The target was PhaE, a subunit of a bacterial poly(3-hydroxyalkanoate) polymerase. Its binding site was a helical surface of mixed hydrophobic and charged side chains.

Target sequence: MPKGPTTADAQVILQLYDLRREAEMRKARSWWFGSFWPQGVDDFMKVMNAVGTPENAWLRQVAGYWDMAAALAVQGAVNQELFLVPSFSGEMFTVFAKVRPFLKELREKIGNPELLANIETLINGSKKERERLKQFEVRLAARRKLMMEAAAAKAS

Starting 65-residue minibinder: SRVLDEDEMYDMYVRLARWFRKKFREKNPGASEEEFDRAFNDLLNKVVFYSDDELYRMYQFLKAQ

Modelled complex:
Amino acid sequence: MPKGPTTADAQVILQLYDLRREAEMRKARSWWFGSFWPQGVDDFMKVMNAVGTPENAWLRQVAGYWDMAAALAVQGAVNQELFLVPSFSGEMFTVFAKVRPFLKELREKIGNPELLANIETLINGSKKERERLKQFEVRLAARRKLMMEAAAAKAS
Amino acid sequence: SRVLDEDEMYDMYVRLARWFRKKFREKNPGASEEEFDRAFNDLLNKVVFYSDDELYRMYQFLKAQ
Repeated sequence: MPKGPTTADAQVILQLYDLRREAEMRKARSWWFGSFWPQGVDDFMKVMNAVGTPENAWLRQVAGYWDMAAALAVQGAVNQELFLVPSFSGEMFTVFAKVRPFLKELREKIGNPELLANIETLINGSKKERERLKQFEVRLAARRKLMMEAAAAKAS
Repeated sequence: SRVLDEDEMYDMYVRLARWFRKKFREKNPGASEEEFDRAFNDLLNKVVFYSDDELYRMYQFLKAQ
């Protein structure tokens, strides 16, 4: 049994990466990282319920992508060592970090206890990945504070 | 290398905003506030993925400005 990733493993990773290059997916990723700052379940649900808007489509496209990709990794269909390389999966951590503070309530509100469960499994799978999540949470919390204070200054 | 805590990270973002605004205005003297906000948001989208070591070094650089 090979101890490290194979060329076939690398091909699957490259195919998953290629899905992110599509033009609408690039817009969705940019919106998720720079514009989507939910403070709770209600903020998330406003976008989720706004069927037909670009934001609804972007929310679903990025979340659906990482849900599917994480499921493949959990099931062993994608090599987890390659999957968890920061340059590949860093965006998954930011998605989870933005939702995690209200995820329990969100699962209850939507009626889906499995929402983001595969992502959660991968991140909780080792101390290294849990610490990596904490670092993203710190970075995003500080950025949110900056944005809130900048918005308050403009309103005055 | 050291990992920045929340207060240090926030202070780094504040210093980055001041430094970037100065450089952006030098390069784009007629730019609107909206153009600055867009450019800075694009920068922050990249910075969130920097390594801990890169963030630490950037913070030391910004404190020296």

The site ran along target residues Q135 to K154, with F33, G90, E91 and T94 contributed by neighbouring target helices. All structures and outcomes below were computed predictions, and none was checked by experiment. Each mutant was built on and compared with the baseline, the best design up to that point, and all substitutions were in the binder.

The first mutant was V14R/V48F. V14, in helix 1, grazed target L146, while V48, in helix 2, lay against target F136, R139 and L140. Predicted affinity increased, and the mutant became the baseline. F48 kept the valine's contacts and reached target T94, whereas R14 still only brushed L146. Fuller packing at position 48 was the likely reason, although neither substitution was tested alone.

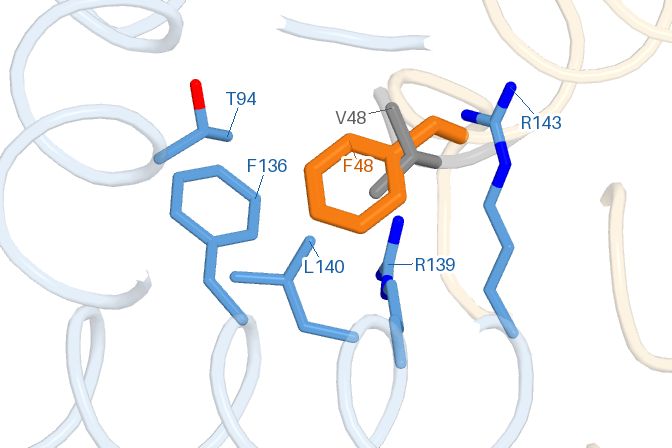
V48F beside target T94, F136, R139 and L140, with the old side chain gray, the new one orange and target residues blue. The close-ups each come from a single predicted structure, whose polar contacts are dashed; only those that persist from model to model count as bonds in the text.

L44D/F49Y altered two helix 2 residues: L44 rested on target R143, and F49 on target G90, E91 and F136. Predicted affinity was essentially unchanged, so the baseline stayed. D44 formed a salt bridge with R143 and Y49 a hydrogen bond with target T94, but binder N45 lost its hydrogen bond to R143. Gains and losses may have cancelled.

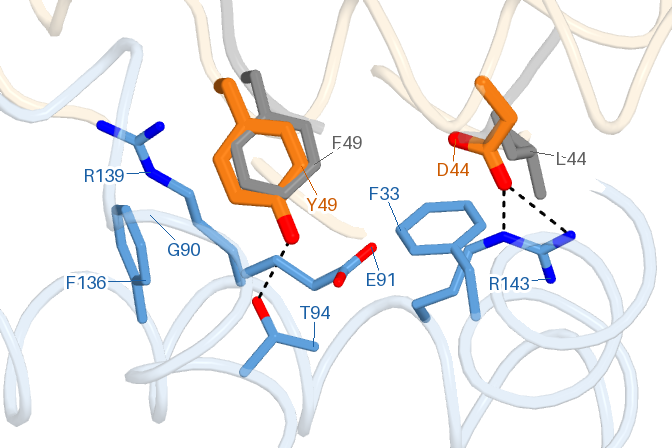
L44D/F49Y with target F33, G90, E91, T94, F136 and R143.

In M9L/F48G, the helix 1 methionine had touched target R139, and the phenylalanine target T94, F136, R139 and L140. The calculation disfavored the pair. L9 added a contact with target V138, but G48 retained only a backbone hydrogen bond to R139, suggesting that the missing ring was costly.

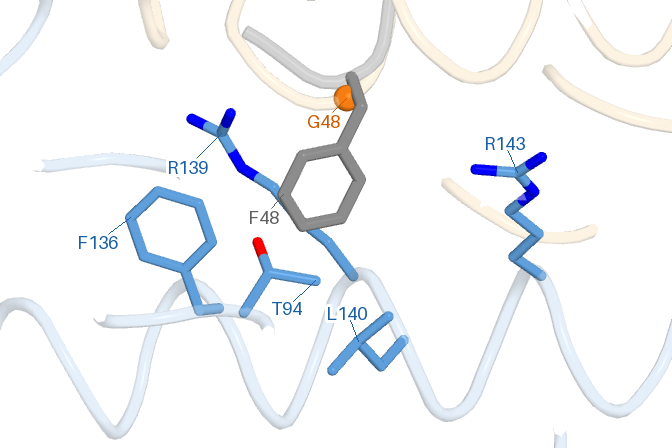
F48G with target T94, F136, R139 and L140.

Y10L/N45D replaced a helix 1 tyrosine that touched target A142, K145 and L146 and hydrogen-bonded to E149, and a helix 2 asparagine that hydrogen-bonded to target R143. This mutant came out ahead in the prediction and was carried forward. D45 formed a salt bridge with R143 and met target F33, while L10 stayed against K145 and L146. Binder E6 and R14 also gained salt bridges, to target K145 and E149 respectively. Better charge pairing along the target helix probably explained the gain.

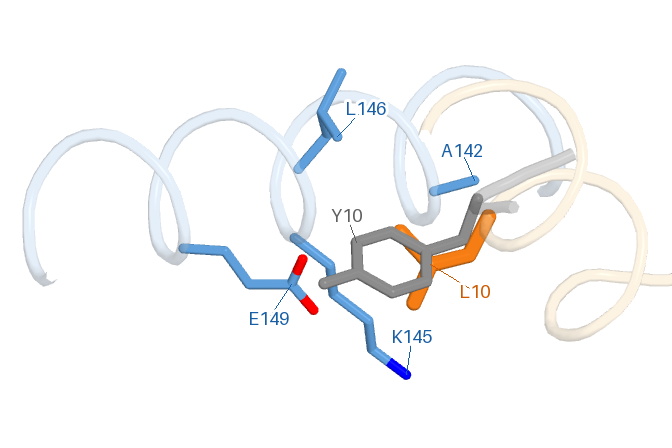
Y10L with target A142, K145, L146 and E149.

Next came Y13L/D37Q. Y13, in helix 1, spanned target A142, R143 and L146, and D37, in helix 2, formed a salt bridge with target K154. The modelled interaction got weaker. L13 no longer reached L146, and the neutral Q37 made no lasting contact; either loss could have been responsible.

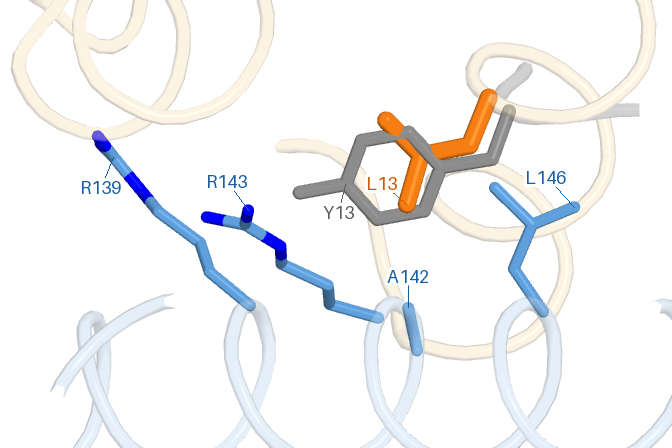
Y13L with target A142, R143 and L146.

E6K/E33D/D45Y changed three acidic residues. E6, in helix 1, touched target A141 and A142 and paired with K145; in helix 2, E33 grazed target K154, and D45 engaged target F33 and R143. Predicted affinity fell. K6 only skimmed target V138, D33 had no stable partner, and Y45 lay against target F33 and hydrogen-bonded to E91. That bond apparently could not replace two salt bridges.

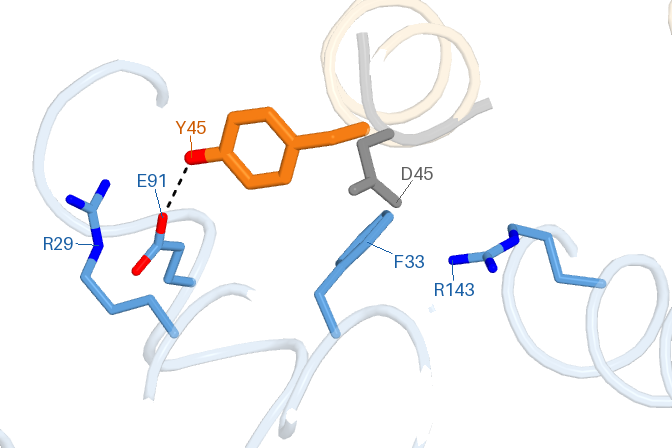
D45Y with target R29, F33, E91 and R143.

E6A/E33P again replaced the glutamate paired with target K145 and the one grazing target K154. It came out behind in the prediction. A6 made only marginal contact with target V138, P33 made no steady contact, and binder L10 slipped off target L146. Since binder E33 had scarcely engaged the target, losing the packing and charge of E6 was the likelier cause, though proline can also disturb a helix.

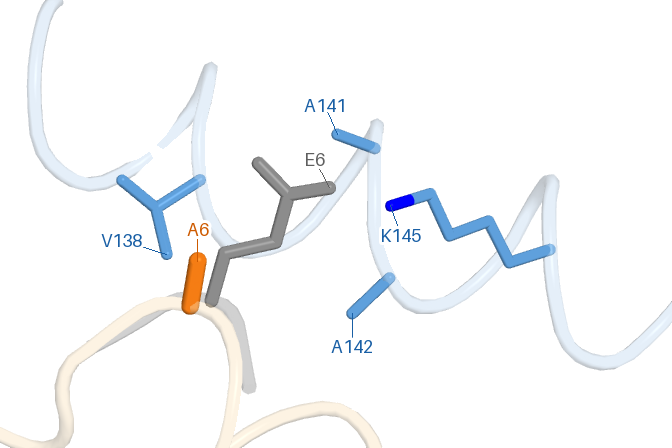
E6A with target V138, A141, A142 and K145.

F48Y/L55Q modified the ring seated among target F33, T94, F136, R139 and L140, and a helix 3 leucine lying against R139. Predicted affinity decreased sharply. Y48 nevertheless hydrogen-bonded to T94 and the F136 backbone, and Q55 to R139, while the ring's contact with F33 disappeared. Polar groups must shed water to enter an interface, and the new bonds may not have repaid that cost.

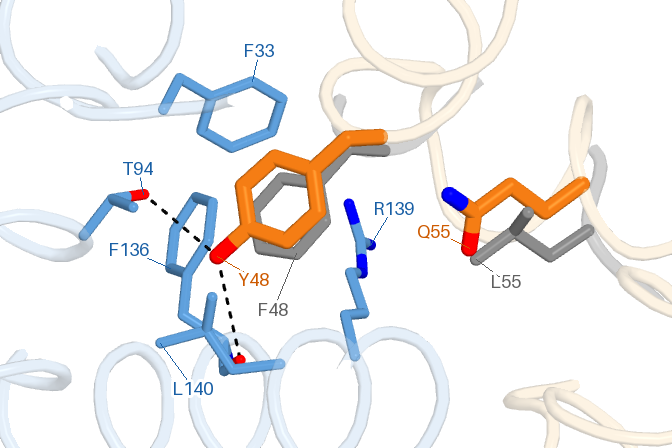
F48Y/L55Q with target F33, T94, F136, R139 and L140.

F48I/D52N replaced the same ring together with a helix 3 aspartate that formed a salt bridge with target R139. The calculation showed no clear preference, and the baseline was kept. I48 touched target F33, R139 and L140 but not T94 or F136, and N52 hydrogen-bonded to target Q135 and R139. Either a smaller hydrophobic residue sufficed, or N52 offset the reduced packing.

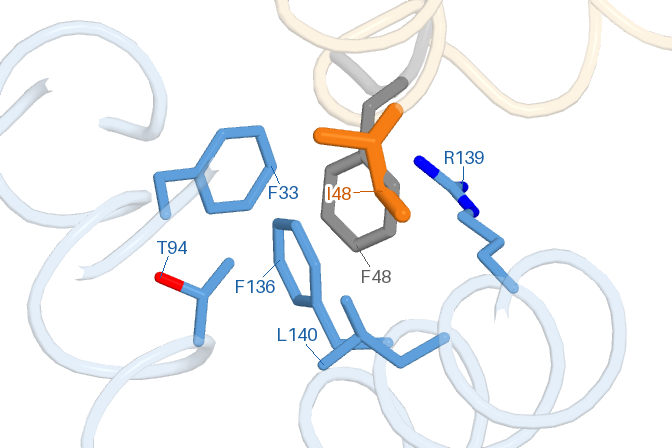
F48I with target F33, T94, F136, R139 and L140.

In N41M/K46I/D52N, the helix 2 residues had contributed few contacts: N41 grazed target R143 and K46 had no steady partner. D52 had paired with target R139. The modelled interaction got stronger, and all three substitutions entered the baseline. M41 settled against target M147, I46 remained unengaged, and N52 held R139 through a hydrogen bond. The added hydrophobic contact was a plausible cause, but its effect was not isolated.

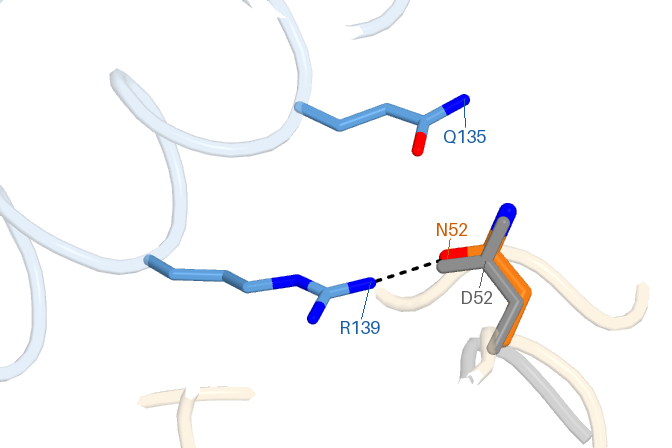
D52N with target Q135 and R139.

D45W/N52L exchanged the aspartate engaging target F33 and R143 and the asparagine bonded to target R139. Predicted affinity decreased. W45 spread over target R29, F33 and E91, L52 met target Q135, and binder M41 shifted from target M147 to F33. The new packing seemed a poor exchange for polar bonds to the two arginines.

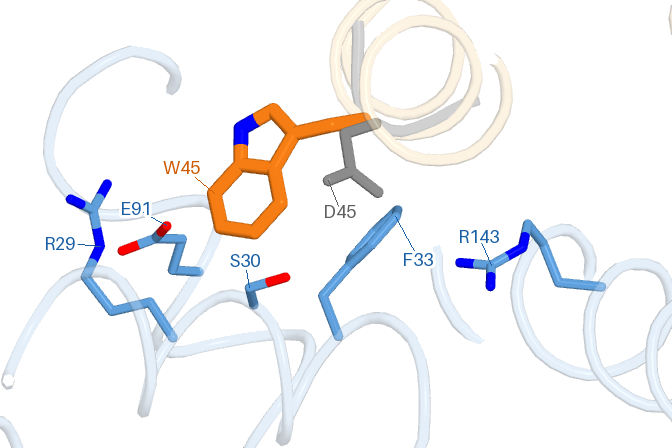
D45W with target R29, F33, E91 and R143.

M9V/Y50N involved two neighbours of target R139: M9 leaned on it, and Y50, in a loop, hydrogen-bonded to it through the binder backbone. Predicted affinity held level, and neither substitution was retained. V9 touched target A142 instead, and N50 preserved the backbone bond, which presumably did not require tyrosine.

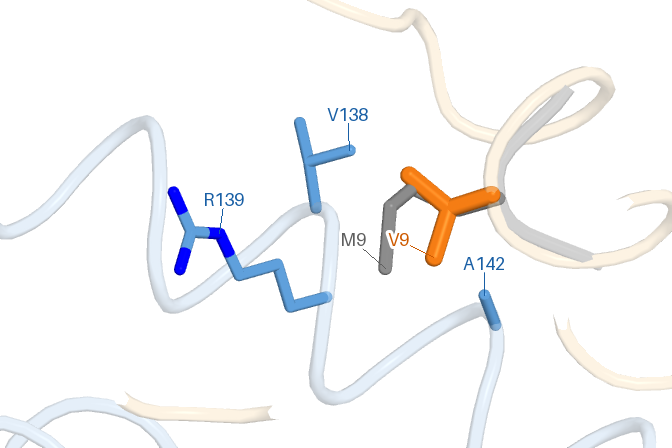
M9V with target V138, R139 and A142.

D45I/N52W revisited the residues bonded to target R143 and R139, respectively. The calculation strongly disfavored this mutant. I45 kept contact with target F33 but lost the salt bridge, while W52 lay against R139 and hydrogen-bonded to target Q135 instead. Binder M41 also left target M147. Depriving both arginines of polar partners was again a likely cause.

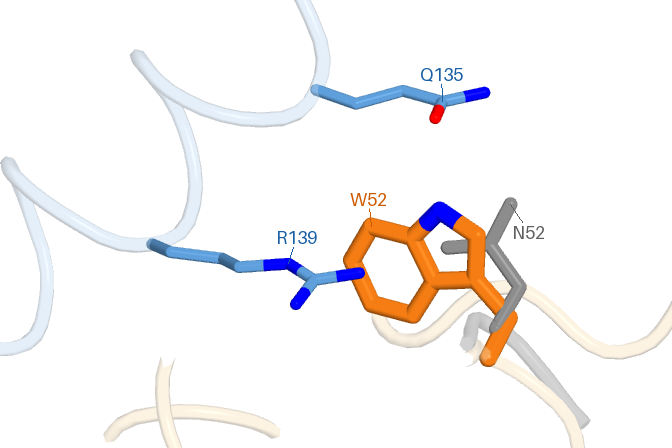
N52W with target Q135 and R139.

E6M/F48W replaced the glutamate paired with target K145 and the ring contacting target F33, T94, F136, R139 and L140. Predicted affinity fell steeply. M6 still touched target A141 and A142, without the salt bridge. W48 kept the ring's contacts, reached target R143 and hydrogen-bonded to T94. The lost charge pair may have been compounded by crowding from the larger indole, although the contacts alone did not show this.

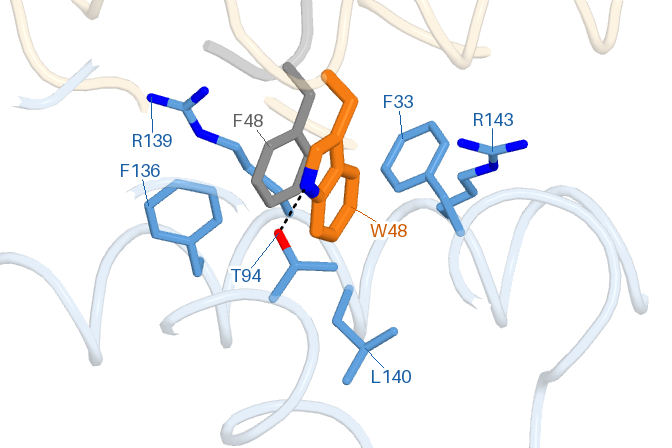
F48W with target F33, T94, F136, R139, L140 and R143.

For L44E/F49A, the leucine had rested on target R143, and the phenylalanine on target F33, G90, T94 and F136. The modelled interaction became much weaker. E44 gained a salt bridge with R143, but A49 merely brushed target R139, and binder M41 and F48 lost contact with target M147 and T94, respectively. Because an acid at position 44 had been tolerated alongside Y49, removal of the aromatic ring was the more probable cause.

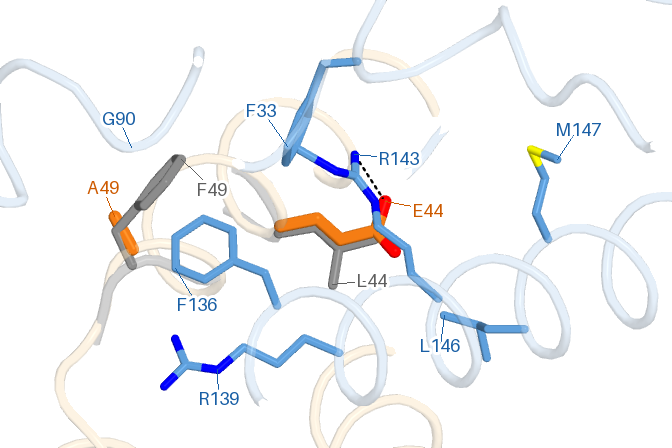
L44E/F49A with target F33, G90, F136, R139 and R143.

R14A/R38E removed two arginines: R14 formed a salt bridge with target E149, whereas R38, in helix 2, had no lasting target contact. The mutant came out far behind in the prediction. Neither new residue engaged the target, and binder F40 lost contact with target L146. The broken salt bridge probably mattered, although the charge reversal at position 38 could have acted indirectly.

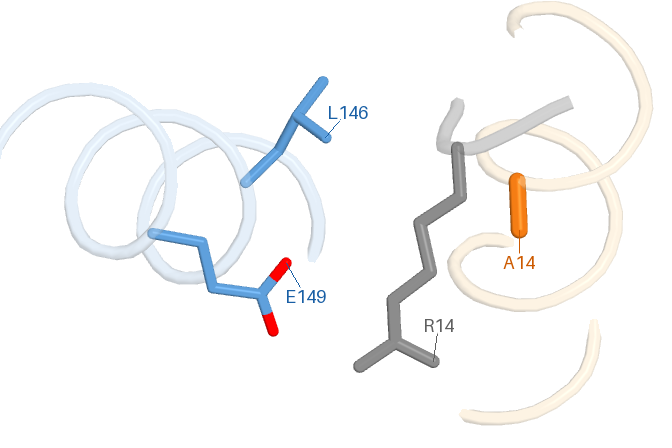
R14A with target L146 and E149.

Y13W/Y50S changed the tyrosine spanning target A142, R143 and L146 and the loop tyrosine whose backbone bonded to target R139. A large decrease in predicted affinity followed. W13 retained A142 and L146 but lost R143, and S50 kept the backbone bond. Tryptophan may have fitted poorly, but so small a change in contacts did not explain the size of the effect.

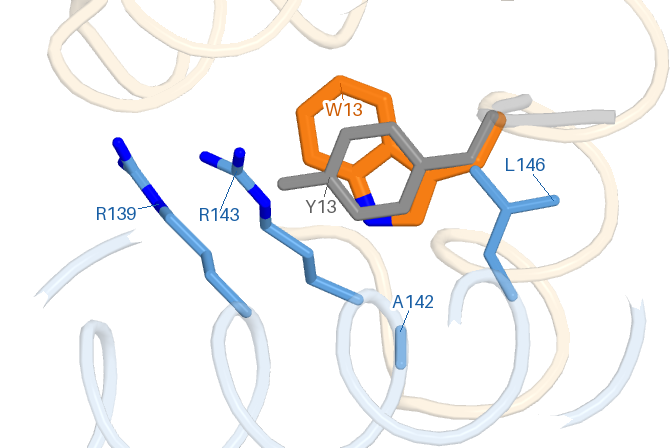
Y13W with target R139, A142, R143 and L146.

Y13S/M41Y replaced the same helix 1 tyrosine and the methionine lying against target M147. The pair was disfavored by the calculation. Y41 maintained the M147 contact, whereas S13 touched only target L146, giving up A142 and R143. Serine was probably too small to cover this stretch of helix.

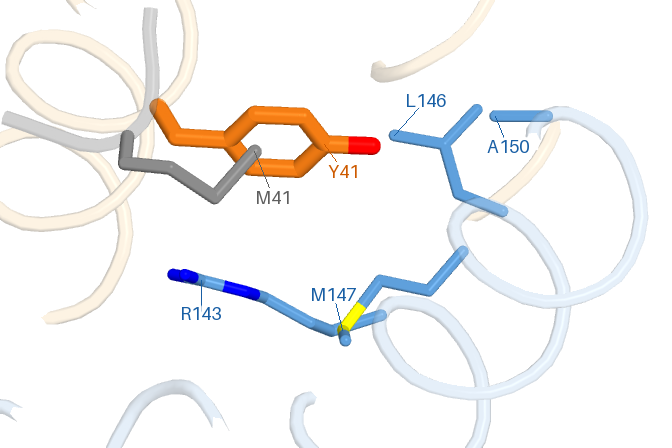
M41Y with target R143, L146, M147 and A150.

The best design overall was Y10L/V14R/N41M/N45D/K46I/V48F/D52N. The calculation favored it over the starting binder by a wide margin, and its interface was predicted with confidence.

Final sequence: SRVLDEDEMLDMYRRLARWFRKKFREKNPGASEEEFDRAFMDLLDIVFFYSNDELYRMYQFLKAQ

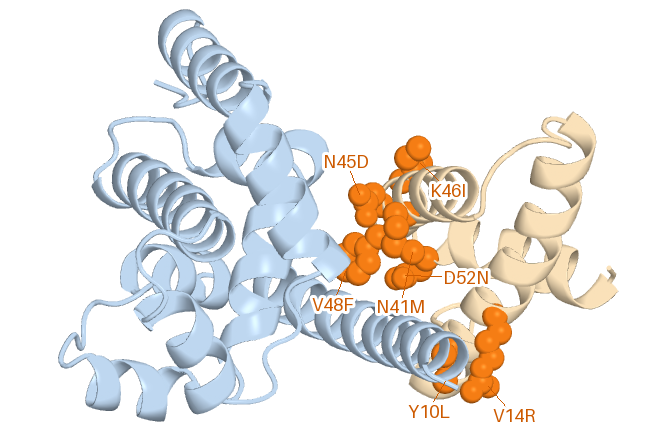
The final complex, with the target pale blue, the binder pale orange and side chains differing from the start shown as orange spheres.

Taken together, the predictions favored hydrophobic packing flanked by complementary charges. Binder F48 and F49 covered the target patch around F33, T94 and F136. Phenylalanine or isoleucine suited position 48, and an aromatic ring suited position 49. Binder Y13 spanned target A142, R143 and L146, supported by nonpolar residues at binder positions 10, 40, 41, 44 and 55. Binder acids E6, D37 and D45 matched target K145, K154 and R143, respectively, and binder R14 matched target E149. Target R139 was held by the backbone of binder residue 50 and by asparagine or aspartate at position 52.

The predictions disfavored mutants that stripped the rings from binder positions 13, 48 or 49 in favor of very small residues, placed leucine or tryptophan at 13, or put tyrosine or tryptophan at 48. They also disfavored those that gave up the salt bridges at 6, 14, 37 or 45, even when new packing or hydrogen bonds appeared. Because substitutions were always made in combination, these preferences for individual positions remained inferences.